Minibinder variants against ribonuclease P protein

The target is the ribonuclease P protein component from Idiomarina loihiensis.

Target sequence: MHKSISYGRELRLLTPSHFQTVFSNPPVKAVTAHVTMLATPNELGHPRIGVTVSKKRAKRAVDRNRIKRQIRETFRLRQHKIPAFDIVIIAKQGIVEQDNAALRDTLNYLWRKLAKRCEQYQSRS

Starting binder sequence: NRTEDLVEAIIQLALDSVSSPSSAYELFAFIVKVASQKNSYREIIKNSDAFKRLVKLAKKRGFLSSKEVEEVIEKVNSQ

Here is the predicted structure of the unmutated complex.
Amino acid sequence: MHKSISYGRELRLLTPSHFQTVFSNPPVKAVTAHVTMLATPNELGHPRIGVTVSKKRAKRAVDRNRIKRQIRETFRLRQHKIPAFDIVIIAKQGIVEQDNAALRDTLNYLWRKLAKRCEQYQSRS
Amino acid sequence: NRTEDLVEAIIQLALDSVSSPSSAYELFAFIVKVASQKNSYREIIKNSDAFKRLVKLAKKRGFLSSKEVEEVIEKVNSQ
Repeated sequence: MHKSISYGRELRLLTPSHFQTVFSNPPVKAVTAHVTMLATPNELGHPRIGVTVSKKRAKRAVDRNRIKRQIRETFRLRQHKIPAFDIVIIAKQGIVEQDNAALRDTLNYLWRKLAKRCEQYQSRS
Repeated sequence: NRTEDLVEAIIQLALDSVSSPSSAYELFAFIVKVASQKNSYREIIKNSDAFKRLVKLAKKRGFLSSKEVEEVIEKVNSQ
């Protein structure tokens, strides 16, 4: 059976309770200067993401949409390599100055680091 | 500041996801809970442009009454 790499609603954090669970005490984190990922296990058999890019970090809507698109696209292509965790991605100061190549490299590094840490967390329990 | 990034992310996600009175009540209750955990979180929320926009949006769309808005702001400002 061919595995889809679409980015449907089932892969998104949509409700306040989804976000509350991730923010309360996330056991897994992955951090760079410009991006933070926080993660907590779910029971869904696949990851879900919530993406936040505030106006404080990217003033122009075109910049926020560019950053969100890179986060979603890099996730979409790697979704089957990420354990079943709910994940919040937080844009940090300086992210708007990152071009698409640098941002993609950072995000691909973070997805690998997060996935490894999620696997380590699951095996330690 | 990592604390500011976290708290602003919570508020921004609330702003992006509020869509009904029921979701507004839930999201504001969560923000009030965050504010009550630590004085630094409260100060960030009080001064957040995103929080001010969230309150204005909820009132403009009728998700909260003027009285309910006042109650939320008071709860954010107090322990």

Every structure and binding outcome here comes from computation, not experiment.

With binder leucine 13 mutated to phenylalanine, the modelled complex seems about as tightly bound. The ring keeps leucine's contacts with target Phe19 and Phe23 and trades Thr52 for Pro16, apparently an even exchange. The starting design remains the current lead.

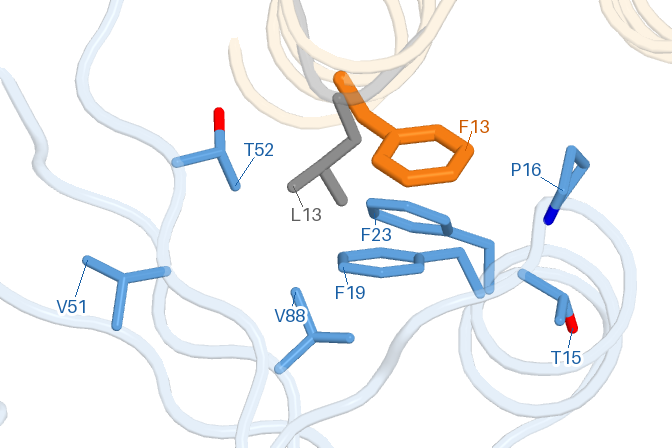
Leucine 13 to phenylalanine, with the old side chain gray, the new one orange, and target residues including Pro16, Phe19, Phe23 and Thr52 blue. Only one of the repeated predictions is pictured each time, with dashes for its possible hydrogen bonds; only those that persist from model to model count as bonds in the text.

The leucine 6 to glutamate variant is predicted to bind far more tightly than the current lead. On the binder's first helix, leucine lay against target Phe23, whereas glutamate forms a salt bridge with target Lys29 and rests on Leu38. Binder Arg2 also gains a hydrogen bond to the target's Phe23 backbone. The new charge pair probably drives the gain, and the mutation is kept.

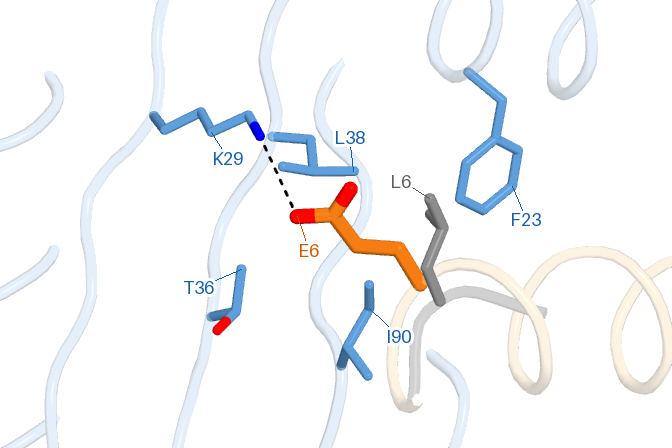
Leucine 6 to glutamate, with target Phe23, Lys29 and Leu38.

I'd call alanine 9 to isoleucine a heavy loser for predicted binding. Alanine sits against target Phe23 and Ile90, where a side chain branching close to the backbone may not fit. The variant cannot be placed reliably on the target, so there are no new contacts to inspect.

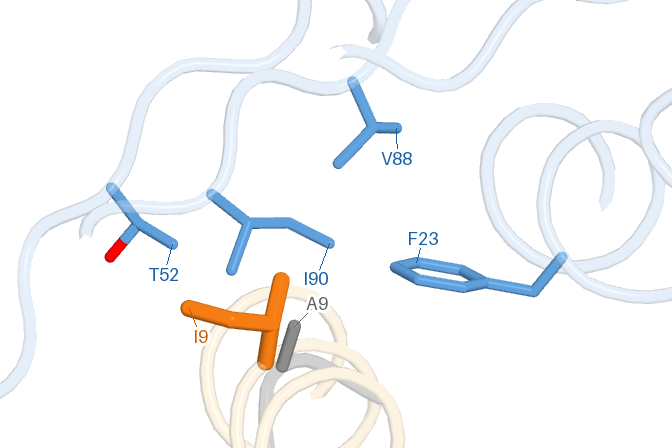
Alanine 9 to isoleucine, with target Phe23, Thr52, Val88 and Ile90.

With aspartate 5 mutated to phenylalanine, the computed complex seems far more loosely bound. The ring still touches target Arg57 and Lys92 but cannot reproduce aspartate's salt bridge to Arg57. Binder Glu8 picks up bridges to target Lys56 and Arg57, apparently a poor substitute.

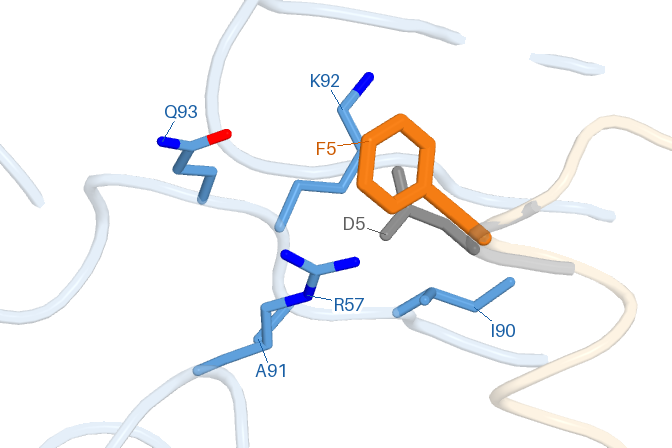
Aspartate 5 to phenylalanine, with target Arg57 and Lys92.

The isoleucine 10 to valine variant is expected to bind about as tightly as the current lead, which stays unchanged. Both side chains meet target Phe23, so isoleucine's extra carbon looks dispensable.

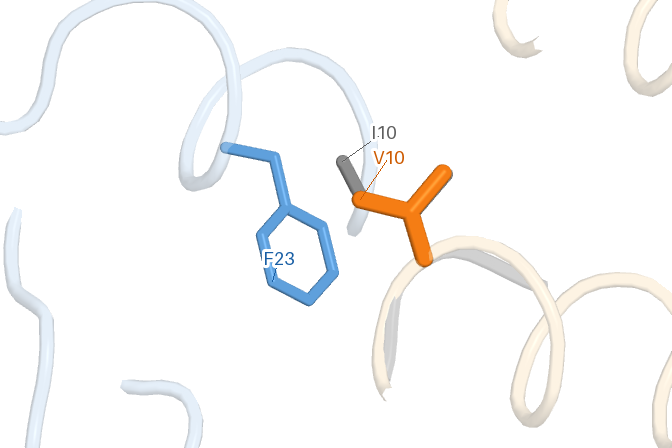
Isoleucine 10 to valine, with target Phe23.

I'd call serine 17 to asparagine together with glutamate 26 to glutamine a predicted winner. Binder Ser17 only grazed target Pro16, while asparagine lies against Phe19. On the second helix, binder Glu26 rested on target Gln20; glutamine touches target Pro16, hydrogen-bonds to target Ser17 and Gln20, and adds a backbone hydrogen bond with Gln20. Both mutations go forward, though I can't divide the credit.

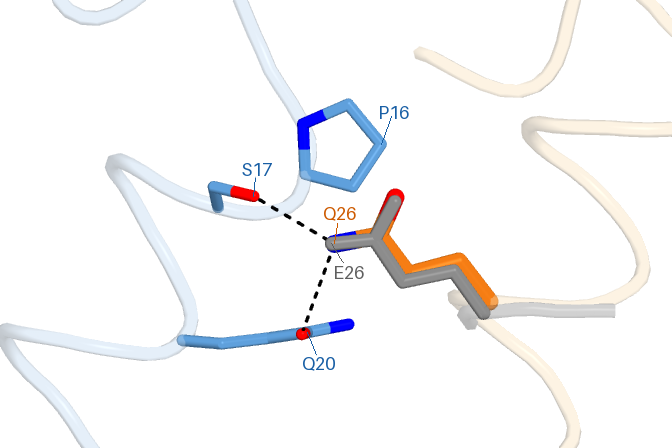
Glutamate 26 to glutamine, with target Pro16, Ser17 and Gln20.

With leucine 27 mutated to tyrosine, the modelled complex seems more tightly bound. Tyrosine keeps the contact with target Pro16 and reaches Phe19, and binder Ser23 also settles against that proline. Broader packing may outweigh the loss of binder Gln26's side-chain hydrogen bonds to target Ser17 and Gln20. This becomes the current lead.

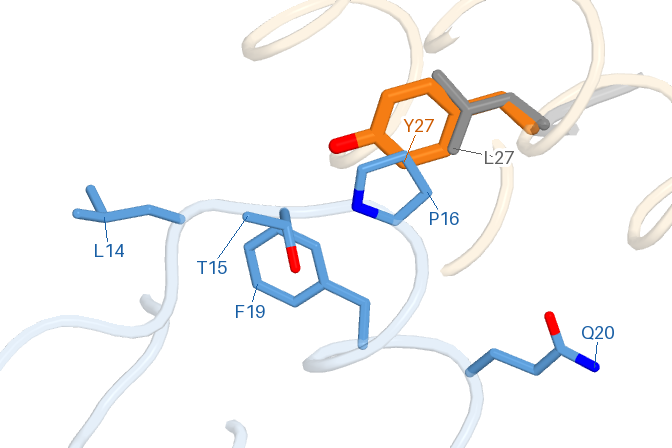
Leucine 27 to tyrosine, with target Pro16 and Phe19.

The aspartate 5 to glutamine variant is predicted to bind less tightly than the current lead. The neutral amide loses the salt bridge to target Arg57 and merely brushes Arg57, Ile90 and Lys92. Binder Glu8 again forms bridges without rescuing the complex, suggesting that the charge belongs at position 5.

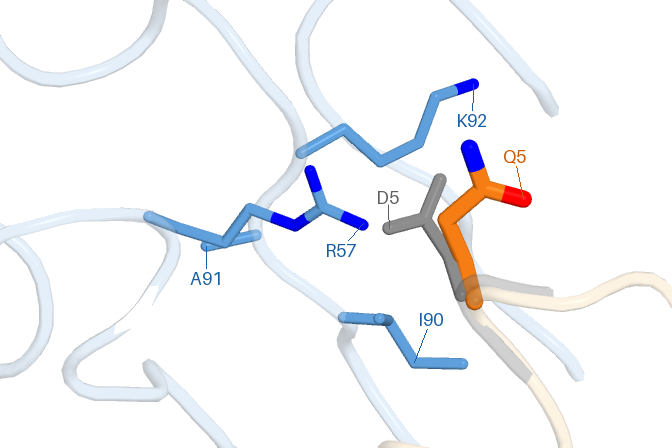
Aspartate 5 to glutamine, with target Arg57, Ile90 and Lys92.

I'd call alanine 9 to phenylalanine a loser for modelled binding. Beyond alanine's partners, target Phe23 and Ile90, the ring reaches Phe19, Val51, Thr52 and Val88. But binder Glu6 loses its bridge to target Lys29, and binder Leu13 leaves target Phe23 and Thr52. The ring seems to make room at its neighbours' expense.

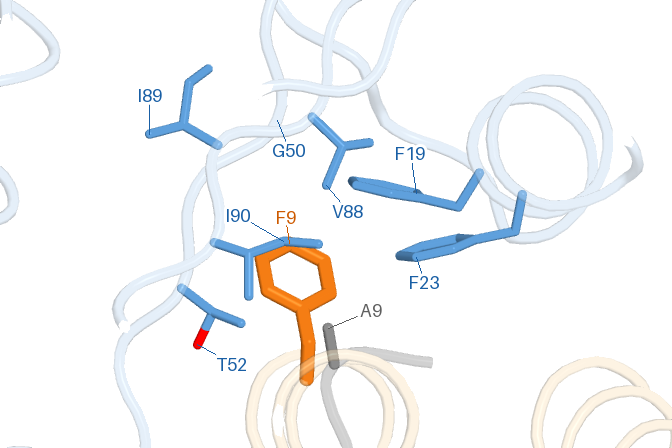
Alanine 9 to phenylalanine, with target Phe19, Phe23, Thr52, Val88 and Ile90.

With isoleucine 10 mutated to threonine and aspartate 16 to valine, the predicted complex seems far more loosely bound. Threonine still meets target Phe23, but brings a hydroxyl to a greasy contact. Binder Asp16 skimmed target Lys68, whereas valine finds no steady partner, and binder Asp5 slips off target Lys92. Either mutation could be responsible, and these modest contact changes hardly explain so large a drop.

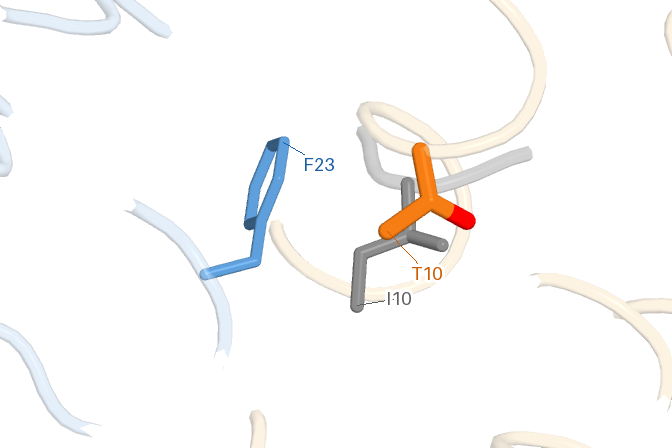
Isoleucine 10 to threonine, with target Phe23.

The isoleucine 10 to glutamate variant is expected to bind less tightly than the current lead. Glutamate stays against target Phe23, where shielding a charge from water is probably costly. Binder Phe30 also shifts from target Phe23 to Pro16.

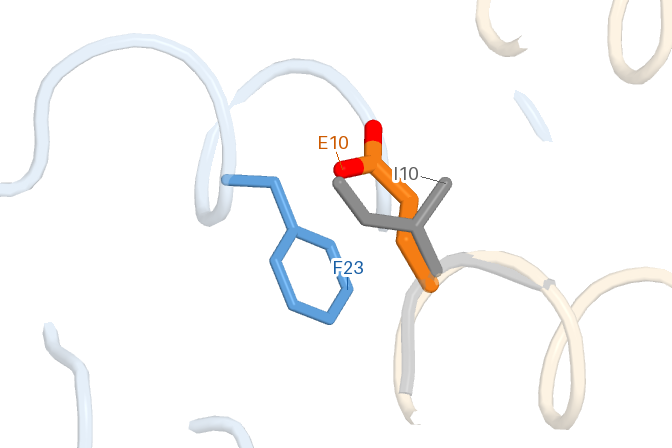
Isoleucine 10 to glutamate, with target Phe23.

I'd call alanine 9 to isoleucine, now in the lead carrying Asn17, Gln26 and Tyr27, a heavy predicted loser again. Alanine's fit against target Phe23 and Ile90 gives way to no trustworthy arrangement. Since the larger phenylalanine does less harm, I suspect shape matters as well as size.

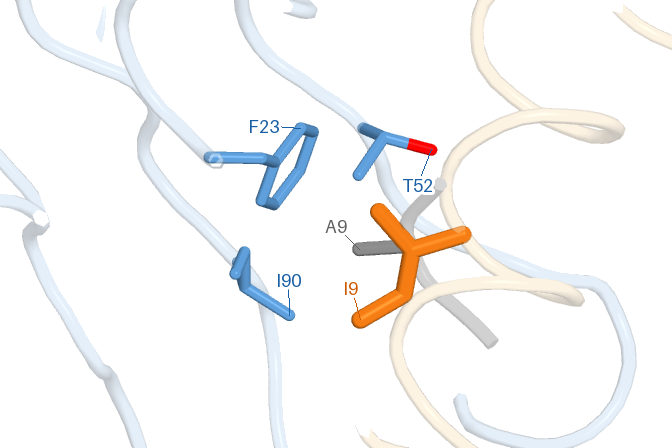
Alanine 9 to isoleucine, with target Phe23, Thr52 and Ile90.

With leucine 13 mutated to arginine, the computed complex seems more loosely bound. Arginine retains target Phe19, Phe23 and Thr52, loses Val88, and hydrogen-bonds to the Val51 backbone. Meanwhile binder Glu4, Asn17 and Ser23 lose their respective contacts with target Lys56, Phe19 and Pro16. A long, positive side chain may sit awkwardly in this largely nonpolar patch.

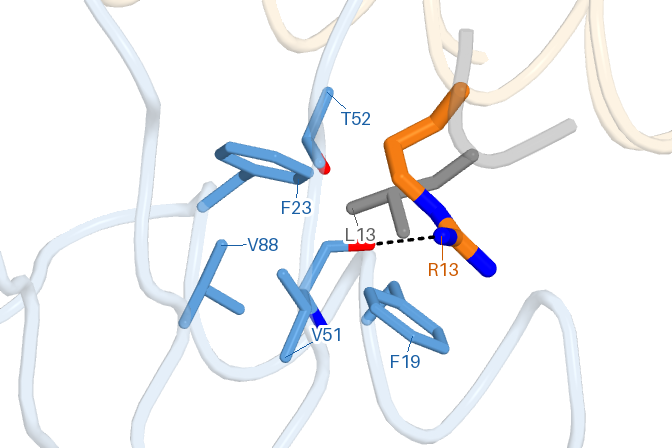
Leucine 13 to arginine, with target Phe19, Phe23, Val51 and Thr52.

The leucine 13 to threonine variant is predicted to bind more tightly than the current lead, and replaces it. Threonine keeps target Phe19 and Phe23 but gives up Thr52 and Val88, and binder Tyr27 leaves target Phe19. Binder Arg2 gains a hydrogen bond to the target's Ser24 backbone, but that also appeared with arginine at position 13, so the contacts don't explain the improvement.

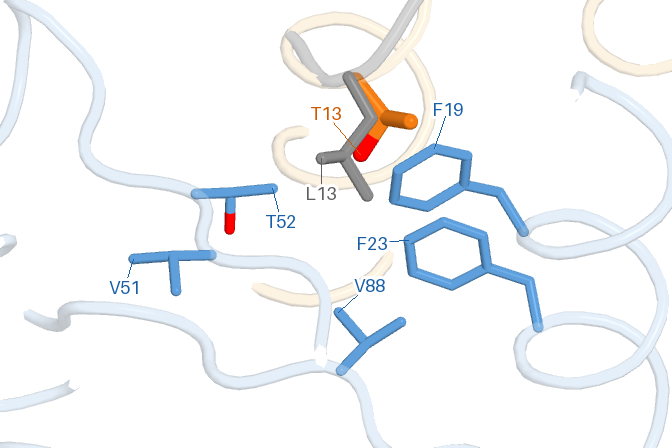
Leucine 13 to threonine, with target Phe19, Phe23, Thr52 and Val88.

I'd call arginine 53 to glutamine neutral for predicted binding. Arginine, on the binder's fourth helix, puts a positive charge near target Lys55, which glutamine only grazes. Any repulsion relieved appears small, and the current lead keeps arginine.

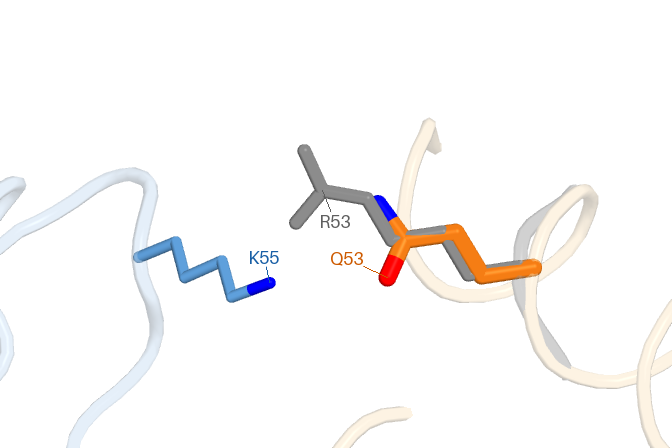
Arginine 53 to glutamine, with target Lys55.

With glutamate 4 mutated to aspartate, the modelled complex seems about as tightly bound. The shorter acid loses the salt bridge to target Lys56 and makes no lasting contact, so that bridge probably contributes little. The mutation is not carried forward.

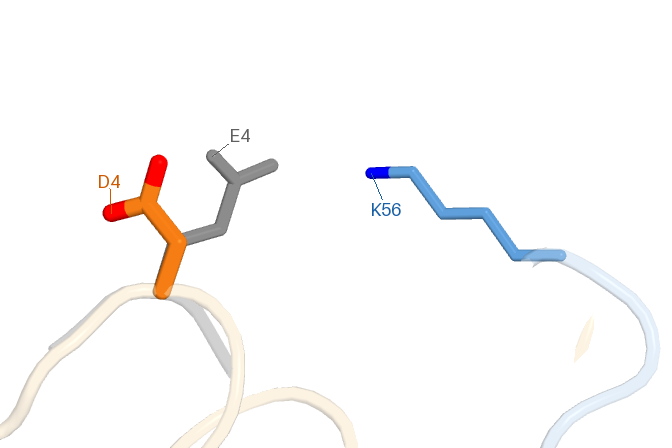
Glutamate 4 to aspartate, with target Lys56.

The variant combining isoleucine 10 to tryptophan with glutamine 26 to valine is expected to bind less tightly than the current lead. Tryptophan spreads from target Phe23 onto Phe19 and Gln20, while binder Thr13 leaves target Phe23 and hydrogen-bonds to Thr52. Valine keeps target Pro16, but the backbone hydrogen bond with Gln20 disappears. Crowding, the lost bond or both could be to blame.

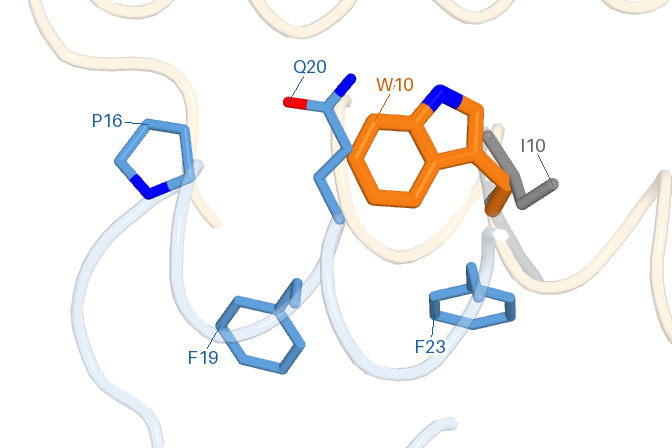
Isoleucine 10 to tryptophan, with target Pro16, Phe19, Gln20 and Phe23.

The best design overall carries leucine 6 to glutamate, leucine 13 to threonine, serine 17 to asparagine, glutamate 26 to glutamine and leucine 27 to tyrosine. Its interface is confidently modelled, and it is predicted to bind far better than the start.

Final binder sequence: NRTEDEVEAIIQTALDNVSSPSSAYQYFAFIVKVASQKNSYREIIKNSDAFKRLVKLAKKRGFLSSKEVEEVIEKVNSQ

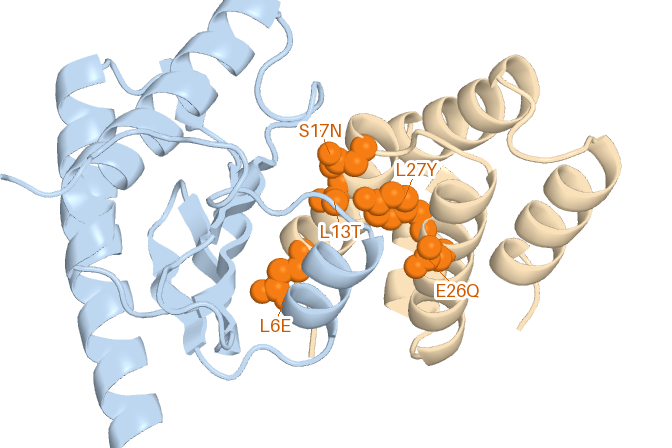
The final complex, with the target pale blue, the binder pale orange, and side chains that differ from the start as orange spheres.

Against this target, the predictions favor compact side chains over target Phe19, Phe23 and Ile90, with well-placed acids alongside. On the binder's first helix, that means Asp5 and Glu6 facing target Arg57 and Lys29, a small alanine at 9, nonpolar isoleucine or valine at 10, and threonine ahead of the larger residues tried at 13. They also favor binder Asn17 and Gln26, tested as a pair, and Tyr27 against target Pro16. Binder Phe30 covers target Gln20 and Phe23 but was never varied, and the mutations at binder positions 4 and 53 make little difference.

The predictions argue against removing the acid at binder position 5, enlarging position 9, or putting glutamate at 10 or arginine at 13. They also warn against judging a side chain by how much it touches, since added bulk can cost its neighbours their own contacts.